# Binding a cyclophilin-like protein from Eubacteriales

A tryptophan on one of its β-strands distinguished the binding site of the target, a cyclophilin-like domain-containing protein from Eubacteriales. Tyrosines and glutamates shared the surface, which faced a 93-residue minibinder. All structures and outcomes described here came from computed models of the complex, not from measurements.

Target sequence, possibly one domain of the protein: MYIQIGDTTLTAVLEENPSAGALAALLEEGPLTLEAENYGGFEKVGALPERLPQNDVRTAAGPGDVMLYQGSSVVLFYGSNTWSYTKLAHITDTEGLKDVLSGSETSFTLSLEPRAGGRIAVPSAAYPTRG

Starting binder: GEVRRIVFENLKNGARLEITIDGDEVQYQLPRRGIPMAQAVDASDRAAVEEAARNNVAMLIGKEPNATIRVERDGEVRYVPASEALRVALAFL

Here is the predicted structure of the unmutated complex.
């Protein structure tokens, strides 16, 4: 799996679990661009367009971890936090990761191939959004 | 131990911060633009607790230094200026 942020492409190895499998299946339809925010000095988080299967475990997440939070958010770690997550992937090269992820970019793109662009995710709302 | 909670709401932009003390852990939860965010800090690491409080209160305030903050604790509500939010959070902690 590839994660594109600004001019940088990161490589991540997907976990062998139902949640990572569901993410891979979603990405078979093309690259997915998530609206994202930085938080706490340790994570960049983007909202998925749909919920994925979750098997949350209290985990000491650290740099390079890619986690699913509440079934609805992809969390890219460049620092540490101990919270309830489902593992999705791990970024293979964590050198300089803080500089890449802590920047001002307000989106990132997930893909199975190293390509830019894709459909933009719209977070679920309290009422139906028009399709 | 008993779980203690305080909730802050920025009335200008709708941001919400929840601080929970649960045993030996302090938890910060701050959903923003529909994206849930959470941080846990060891309650005995007072420097880390205070740093997390500064960061989370700054995010609560955002670009609204003149906002009114609704503070809820133990079923009681009060309103403070944004400039007082950190002091209120630290007093709770």
């Amino acid at each position: 799996m590839y994660i594109q942020i600004g001019d940088t492409t990161l490589t991540a190895v997907l976990e062998e679990n139902p949640s990572a499998g569901a993410l891979a299946a979603l990405l078979e339809e093309g690259p997915l661009t998530l609206e994202a925010e930085n938080y706490g000095g340790f994570e960049k988080v983007g909202a998925l367009p749909e919920r994925l299967p979750q098997n949350d475990v209290r985990t000491a997440a650290g740099p390079g971890d890619v986690m699913l939070y509440q079934g609805s958010s992809v969390v890219l770690f460049y620092g540490s936090n101990t919270w309830s997550y489902t593992k999705l992937a791990h970024i293979t090269d964590t050198e300089g990761l803080k500089d890449v992820l802590s920047g001002s970019e307000t989106s990132f793109t997930l893909s199975l191939e190293p390509r830019a662009g894709g459909r933009i995710a719209v977070p679920s709302a309290a009422y139906p959004t028009r399709g | 131990g008993e779980v203690r909670r305080i909730v802050f709401e920025n009335l200008k932009n709708g941001a919400r911060l929840e601080i929970t003390i649960d045993g030996d852990e302090v938890q910060y939860q701050l959903p923003r633009r529909g994206i849930p965010m959470a941080q846990a800090v060891d309650a005995s690491d007072r420097a880390a607790v205070e740093e997390a409080a500064r960061n989370n209160v700054a995010m609560l305030i955002g670009k609204e230094p003149n906002a009114t903050i609704r503070v809820e604790r133990d079923g009681e509500v009060r309103y403070v200026p944004a400039s007082e939010a950190l002091r209120v959070a630290l007093a709770f902690l």

The binder met the target mainly through its third and fourth strands and first helix. Each step changed binder residues in the best design so far and was judged against that design.

## 1. Arg32 and Met59

Glutamate took the place of Arg32, which formed a salt bridge with target Glu37, and glycine that of helix residue Met59, which rested on target Tyr39. The predicted effect was negative, and both changes were dropped. The glutamate only grazed target Pro128, and the glycine found no lasting partner. Losing either the charge pair or the tyrosine's nonpolar cover could have been responsible.

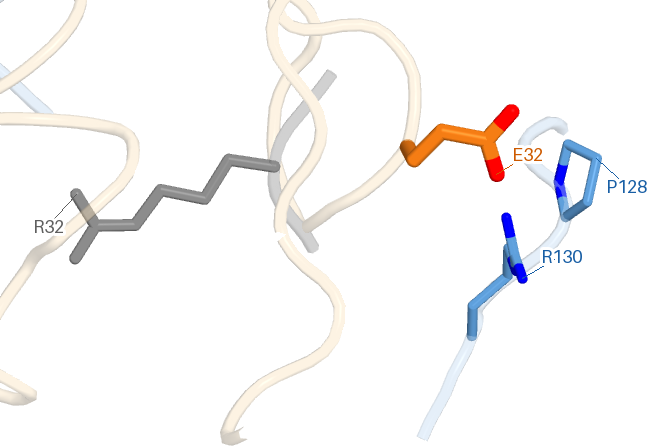
Glutamate replacing Arg32 near target Pro128 and Arg130, with the old binder overlaid on the new pose (old side chain gray, new orange, target residues blue). Dashes in these pictures mark polar contacts in a single prediction; a bond that most other predictions lack is treated as absent in the text.

## 2. Glu25 and Gln29

This step put tryptophan in place of Glu25, the salt-bridge partner of target Arg58, and tyrosine in place of Gln29, which lay against target Trp83. The pair was expected to reduce affinity and was discarded. The new tyrosine hydrogen-bonded to target Gln70, while the tryptophan merely brushed target Arg58 and Thr82. The gains apparently did not repay the lost salt bridge and packing.

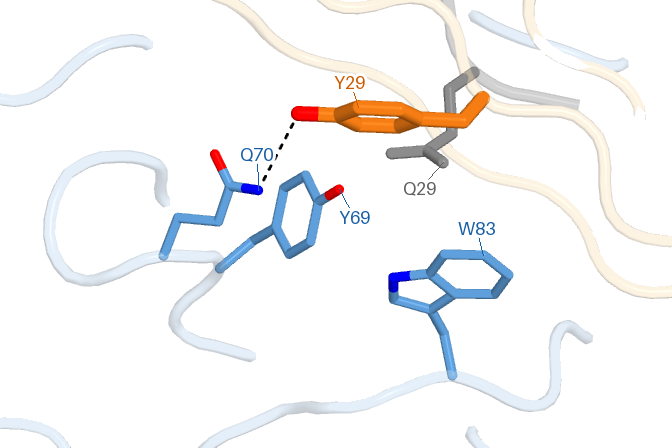
Tyrosine replacing Gln29, with target Tyr69, Gln70 and Trp83.

## 3. Ala40

Serine was tried in place of Ala40, a fourth-strand residue that touched target Trp83 and made a backbone hydrogen bond to target Asn81. The change was predicted to be advantageous and was carried forward. Serine preserved both interactions, while packing shifted elsewhere, with binder Leu30 reaching target Tyr39. A small polar side chain seemed to suit the position, though its own contacts did not explain the gain.

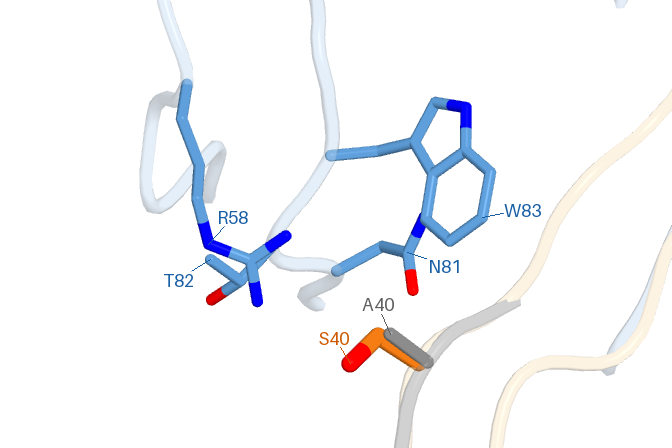
Serine replacing Ala40, with target Arg58, Asn81, Thr82 and Trp83.

## 4. Ile35 and Ala38

Glutamine replaced Ile35, which covered target Glu37, Val45, Gly46 and Ala47. Leucine replaced Ala38, which adjoined target Trp83 and bonded through its backbone to target Asn81. The predicted effect was strongly negative, and neither was kept. No reliable binding arrangement emerged. An amide may have suited the largely nonpolar patch poorly, or leucine may have crowded the backbone bond.

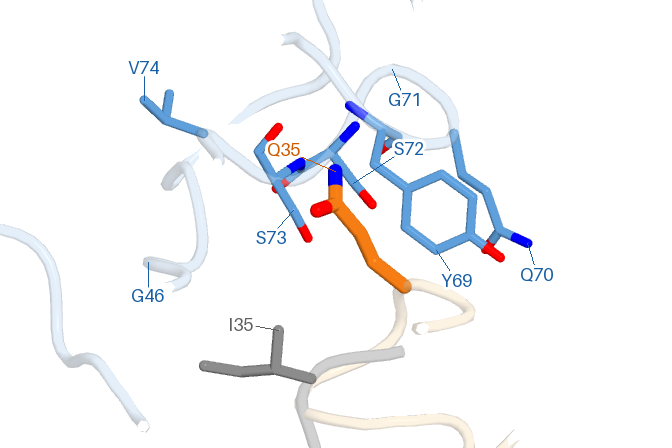
Glutamine replacing Ile35, overlaid on the earlier pose near target Gly46, Tyr69, Gln70 and Ser73.

## 5. Gln29 and Ile35

Glutamates went in place of Gln29, beside target Trp83, and Ile35, on the patch around target Val45. Predicted to be severely damaging, the pair was rejected. The binder could not be placed with confidence. Added negative charge near target Glu37 was a plausible cause, although the two changes were not separated.

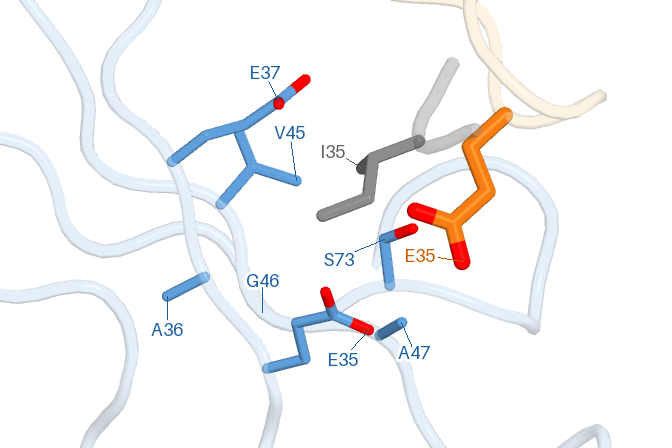
Glutamate replacing Ile35, with target Glu35, Glu37, Val45 and Ala47.

## 6. Tyr28 and Met37

The changes were glutamine in place of Tyr28, which skimmed target Tyr39, and glutamate in place of Met37, which nestled among target Glu37, Tyr39 and Val45. They were expected to reduce affinity greatly and were abandoned. The modelled pose was too uncertain to read. Burying a carboxylate beside a target glutamate would probably be costly, and removing the binder's ring may also have unsettled its fold.

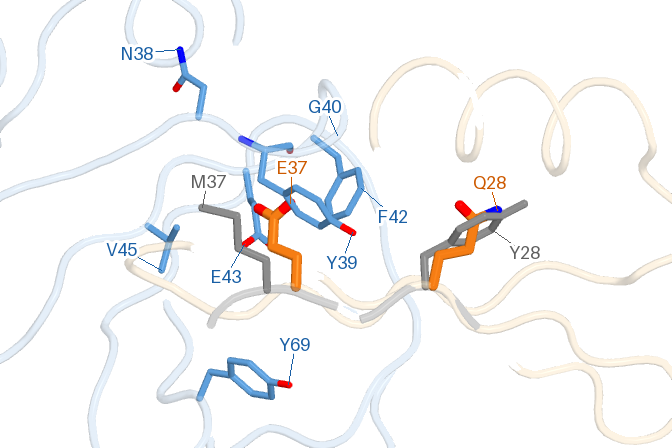
Glutamate replacing Met37 and glutamine replacing Tyr28, overlaid on the earlier pose near target Tyr39, Glu43 and Val45.

## 7. Tyr28 and Pro36

Phenylalanine replaced Tyr28, at the fringe of target Tyr39, and leucine replaced Pro36, which leaned on target Tyr69 and Gln70. The predicted effect was positive, and both joined the best design so far. Phe28 remained peripheral, whereas Leu36 made a backbone hydrogen bond to target Tyr69. Proline lacks an amide hydrogen and constrains the chain, so its removal may have helped the strand fit, but neither change was tested alone.

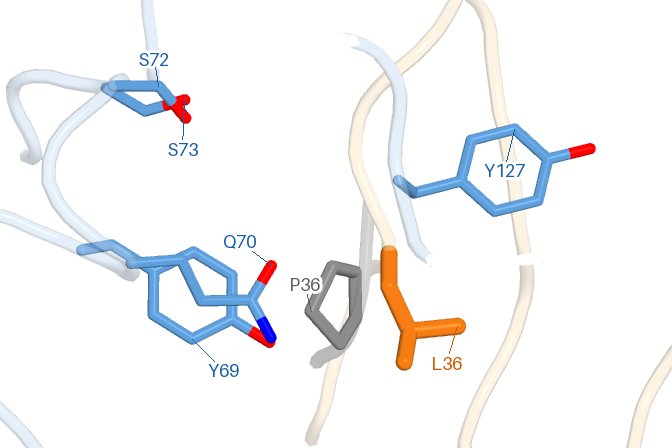
Leucine replacing Pro36, with target Tyr69, Gln70, Ser72 and Ser73.

## 8. Gly34 and Gln39

Methionine was put in place of Gly34, a loop residue with no persistent target contact, and isoleucine in place of Gln39, which lay against target Tyr39 and Phe42. The combination was predicted to be highly damaging and went no further. It yielded no trustworthy pose. The turn may have needed glycine's flexibility, or the branched isoleucine may have fitted badly against the rings.

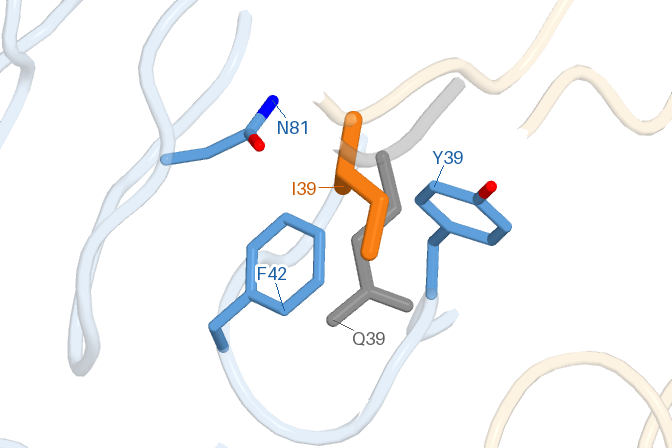
Isoleucine replacing Gln39, with target Tyr39, Phe42 and Asn81.

## 9. Pro31 and Arg78

Valine replaced Pro31 in the third strand, and tyrosine replaced Arg78 in the sixth; neither original residue had regular contact with the target. Together the changes were expected to enhance affinity, and both were retained. The new residues also stayed clear of the target, but binder Gln29 gained a hydrogen bond to target Tyr69, and binder Arg33 a salt bridge with target Glu35. Leu36 lost its bond to that tyrosine. The benefit was presumably indirect, perhaps because both newcomers suit β-strands.

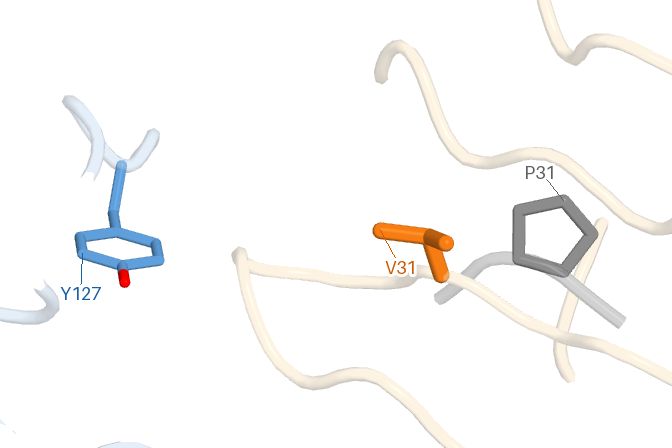
Valine replacing Pro31, with target Tyr127.

## 10. Met37

Valine was tried in place of Met37, which spanned target Glu37, Tyr39 and Val45. The change was predicted to be damaging, so methionine stayed. Valine reached the target's Tyr39 and Val45 but not its Glu37, and binder Arg33 lost the bridge to target Glu35. The shorter side chain probably underfilled the site.

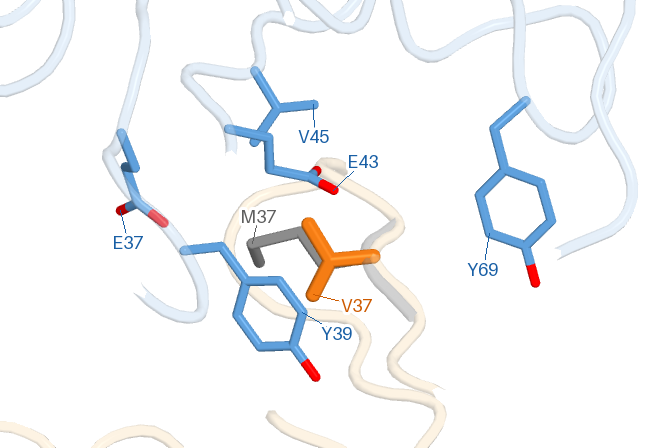
Valine replacing Met37, with target Glu37, Tyr39 and Val45.

## 11. Met37 and Met59

Tryptophan took the place of Met37, and asparagine that of Met59. Both methionines had touched target Glu37 and Tyr39, and Met37 also met target Val45. The predicted effect was sharply negative, and the pair was set aside. No dependable complex was obtained. A rigid indole may have been too bulky where flexible methionine fitted, and asparagine offered less nonpolar surface from the helix.

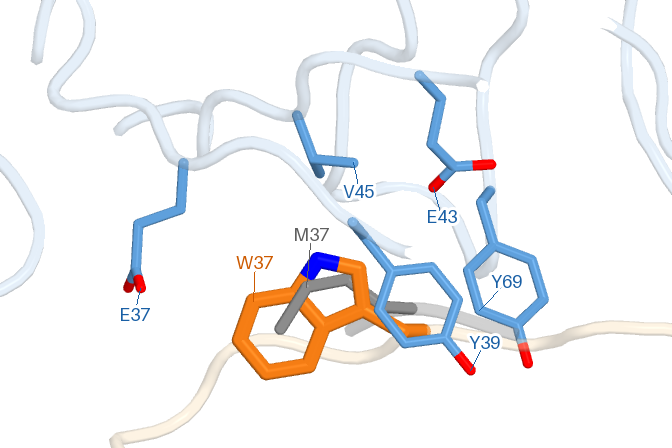
Tryptophan replacing Met37, with target Glu37, Tyr39, Val45 and Tyr69.

## 12. Ala38 and Gln39

Glycine replaced Ala38, which sat against target Tyr69 and Trp83 and bonded to target Asn81. Methionine replaced Gln39, the neighbour of target Tyr39 and Phe42. The pair was expected to reduce affinity and was not adopted. Methionine kept both aromatic contacts. Glycine kept its backbone bond but no longer touched the rings, and binder Ser40 lost its bond to target Asn81. The missing methyl group was the likelier cause.

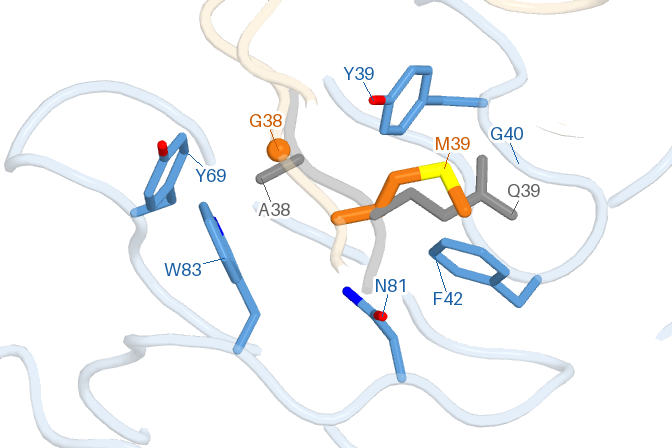
Glycine replacing Ala38 and methionine replacing Gln39, with target Tyr39, Phe42, Tyr69, Asn81 and Trp83.

## 13. Glu64

Arginine was put in place of Glu64, a loop residue without a regular target partner. The change was predicted to be tolerated, with no clear gain, and was not kept. Arginine found no steady partner either, so the charge probably mattered little here.

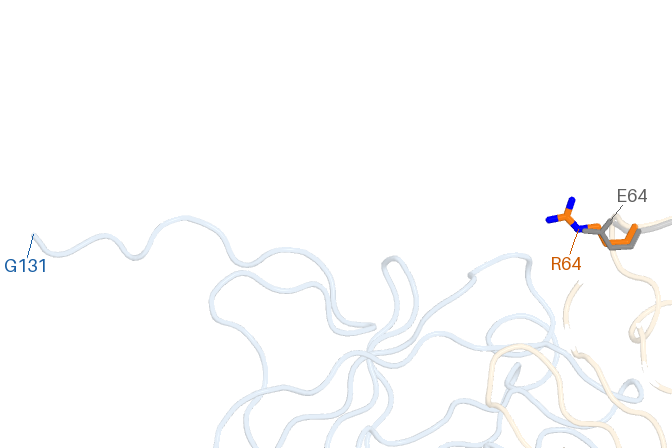
Arginine replacing Glu64, with target Gly131.

## 14. Gln27 and Ile35

Isoleucine replaced Gln27, which touched target Trp83, and leucine replaced Ile35, by then resting on target Ala36 and Val45. The predicted effect was strongly negative, and both were dropped. Ile27 still met the tryptophan, and Leu35 spread over target Glu37, Val45, Gly46 and Ala47. However, binder Arg32 and Met37 lost their packing against target Glu37, and binder Ser40 left target Trp83. The altered shapes may have displaced their neighbours.

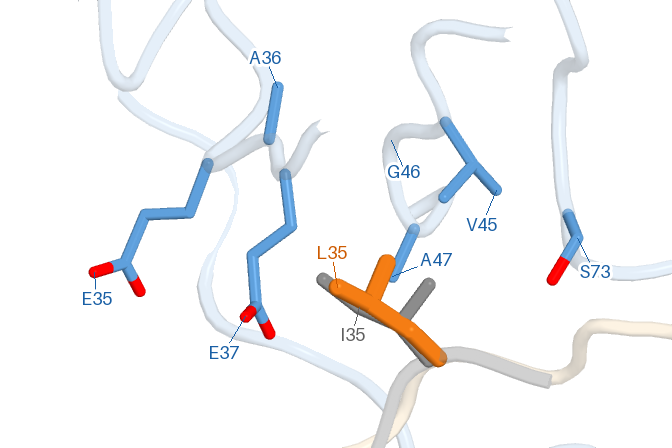
Leucine replacing Ile35, with target Ala36, Glu37, Val45, Gly46 and Ala47.

## 15. Leu36 and Ala38

Serine went in place of Leu36, which touched target Tyr69 and Gln70 and made a backbone bond to target Ser73. Tyrosine went in place of Ala38, beside target Tyr69, Asn81 and Trp83. The changes were predicted to be very damaging and were discarded. Serine added a hydrogen bond to target Gln70, and tyrosine met both rings, but binder positions 38 and 40 lost their backbone bonds to target Asn81. The large ring probably wedged the strands apart.

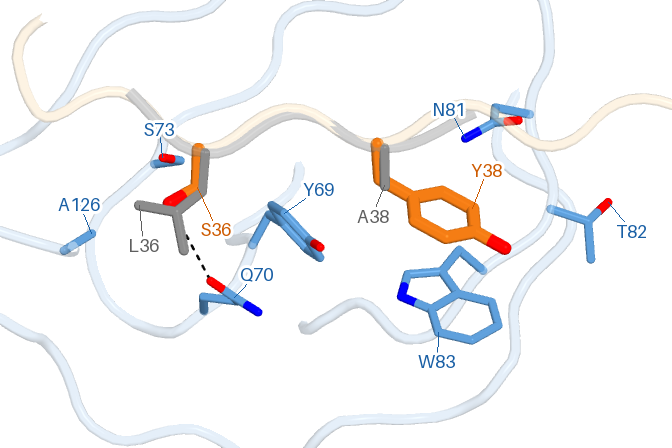
Tyrosine replacing Ala38 and serine replacing Leu36, with target Tyr69, Gln70, Ser73, Asn81 and Trp83.

## 16. Phe28 and Ile35

This step placed glutamate at Phe28, on the margin of target Tyr39, and leucine at Ile35, over target Ala36 and Val45. The pair was expected to reduce affinity, and the best design so far stood. The glutamate stayed marginal, while leucine moved onto target Glu37, Gly46 and Ala47. As in step 14, binder Arg32 and Met37 lost their packing against target Glu37. The repetition suggested that leucine disturbed this region, though it was never tried alone.

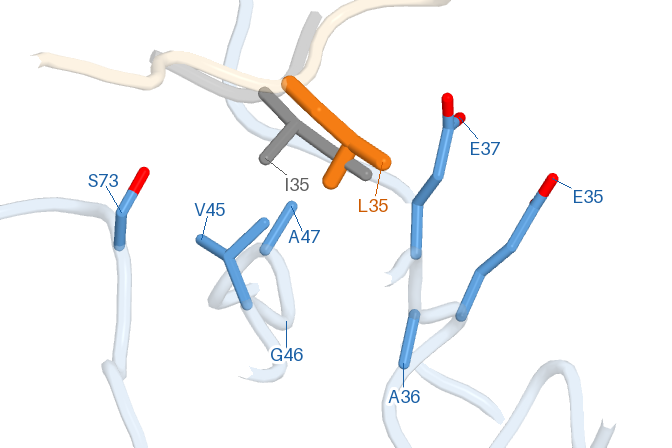
Leucine replacing Ile35, with target Glu37, Val45, Gly46 and Ala47.

## 17. Arg32 and Arg33

Phenylalanine replaced Arg32, and isoleucine replaced Arg33. Both arginines had formed salt bridges with target Glu37, and Arg33 also paired with target Glu35. The predicted effect was negative, so the arginines remained. Both new side chains lay against target Glu37, but nonpolar contact apparently could not substitute for charge pairing.

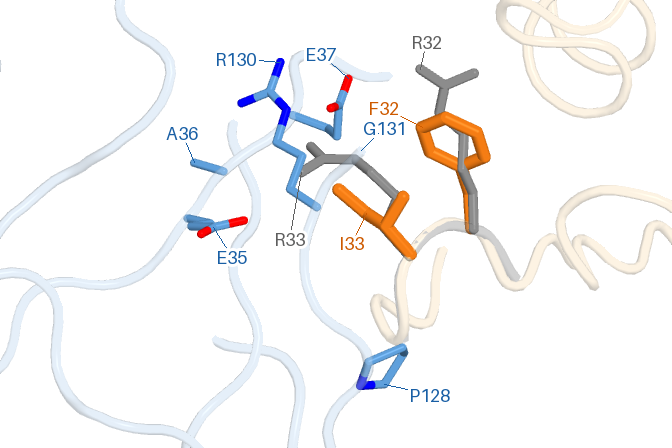
Phenylalanine replacing Arg32 and isoleucine replacing Arg33, with target Glu35, Glu37, Pro128 and Arg130.

## What the target wants from a binder

The best design overall came from step 9 and carried Phe28, Val31, Leu36, Ser40 and Tyr78. It was predicted to bind far better than the starting binder, with a confidently modelled interface.

Final binder: GEVRRIVFENLKNGARLEITIDGDEVQFQLVRRGILMAQSVDASDRAAVEEAARNNVAMLIGKEPNATIRVERDGEVYYVPASEALRVALAFL

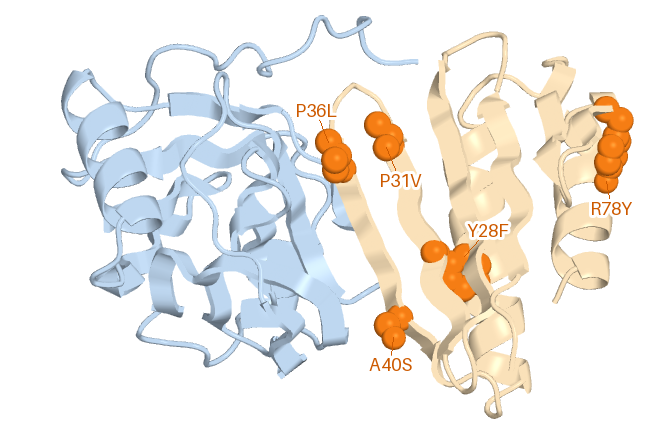
The final complex, with the target pale blue, the binder pale orange and the side chains that differ from the start as orange spheres.

The predictions favored a closely fitted fourth strand in the binder. Alanine at 38 and serine at 40 lay beside target Trp83, small enough to allow backbone bonds to target Asn81. Isoleucine at 35 and flexible methionine at 37 covered the patch around target Val45, and Leu36 met target Tyr69. Binder Gln39, Asn56 and Met59 surrounded target Tyr39, while binder Gln27 and Gln29 lined target Trp83. Complementary charges completed the interface, with binder Arg32 and Arg33 facing the target's glutamates and binder Glu25 facing target Arg58.

The models argued against shortening Met37 to valine. With less certainty, because these changes came in pairs, they also disfavored glutamate or tryptophan at 37, polar residues or leucine at 35, glycine or bulky residues at 38, and removal of the salt bridges.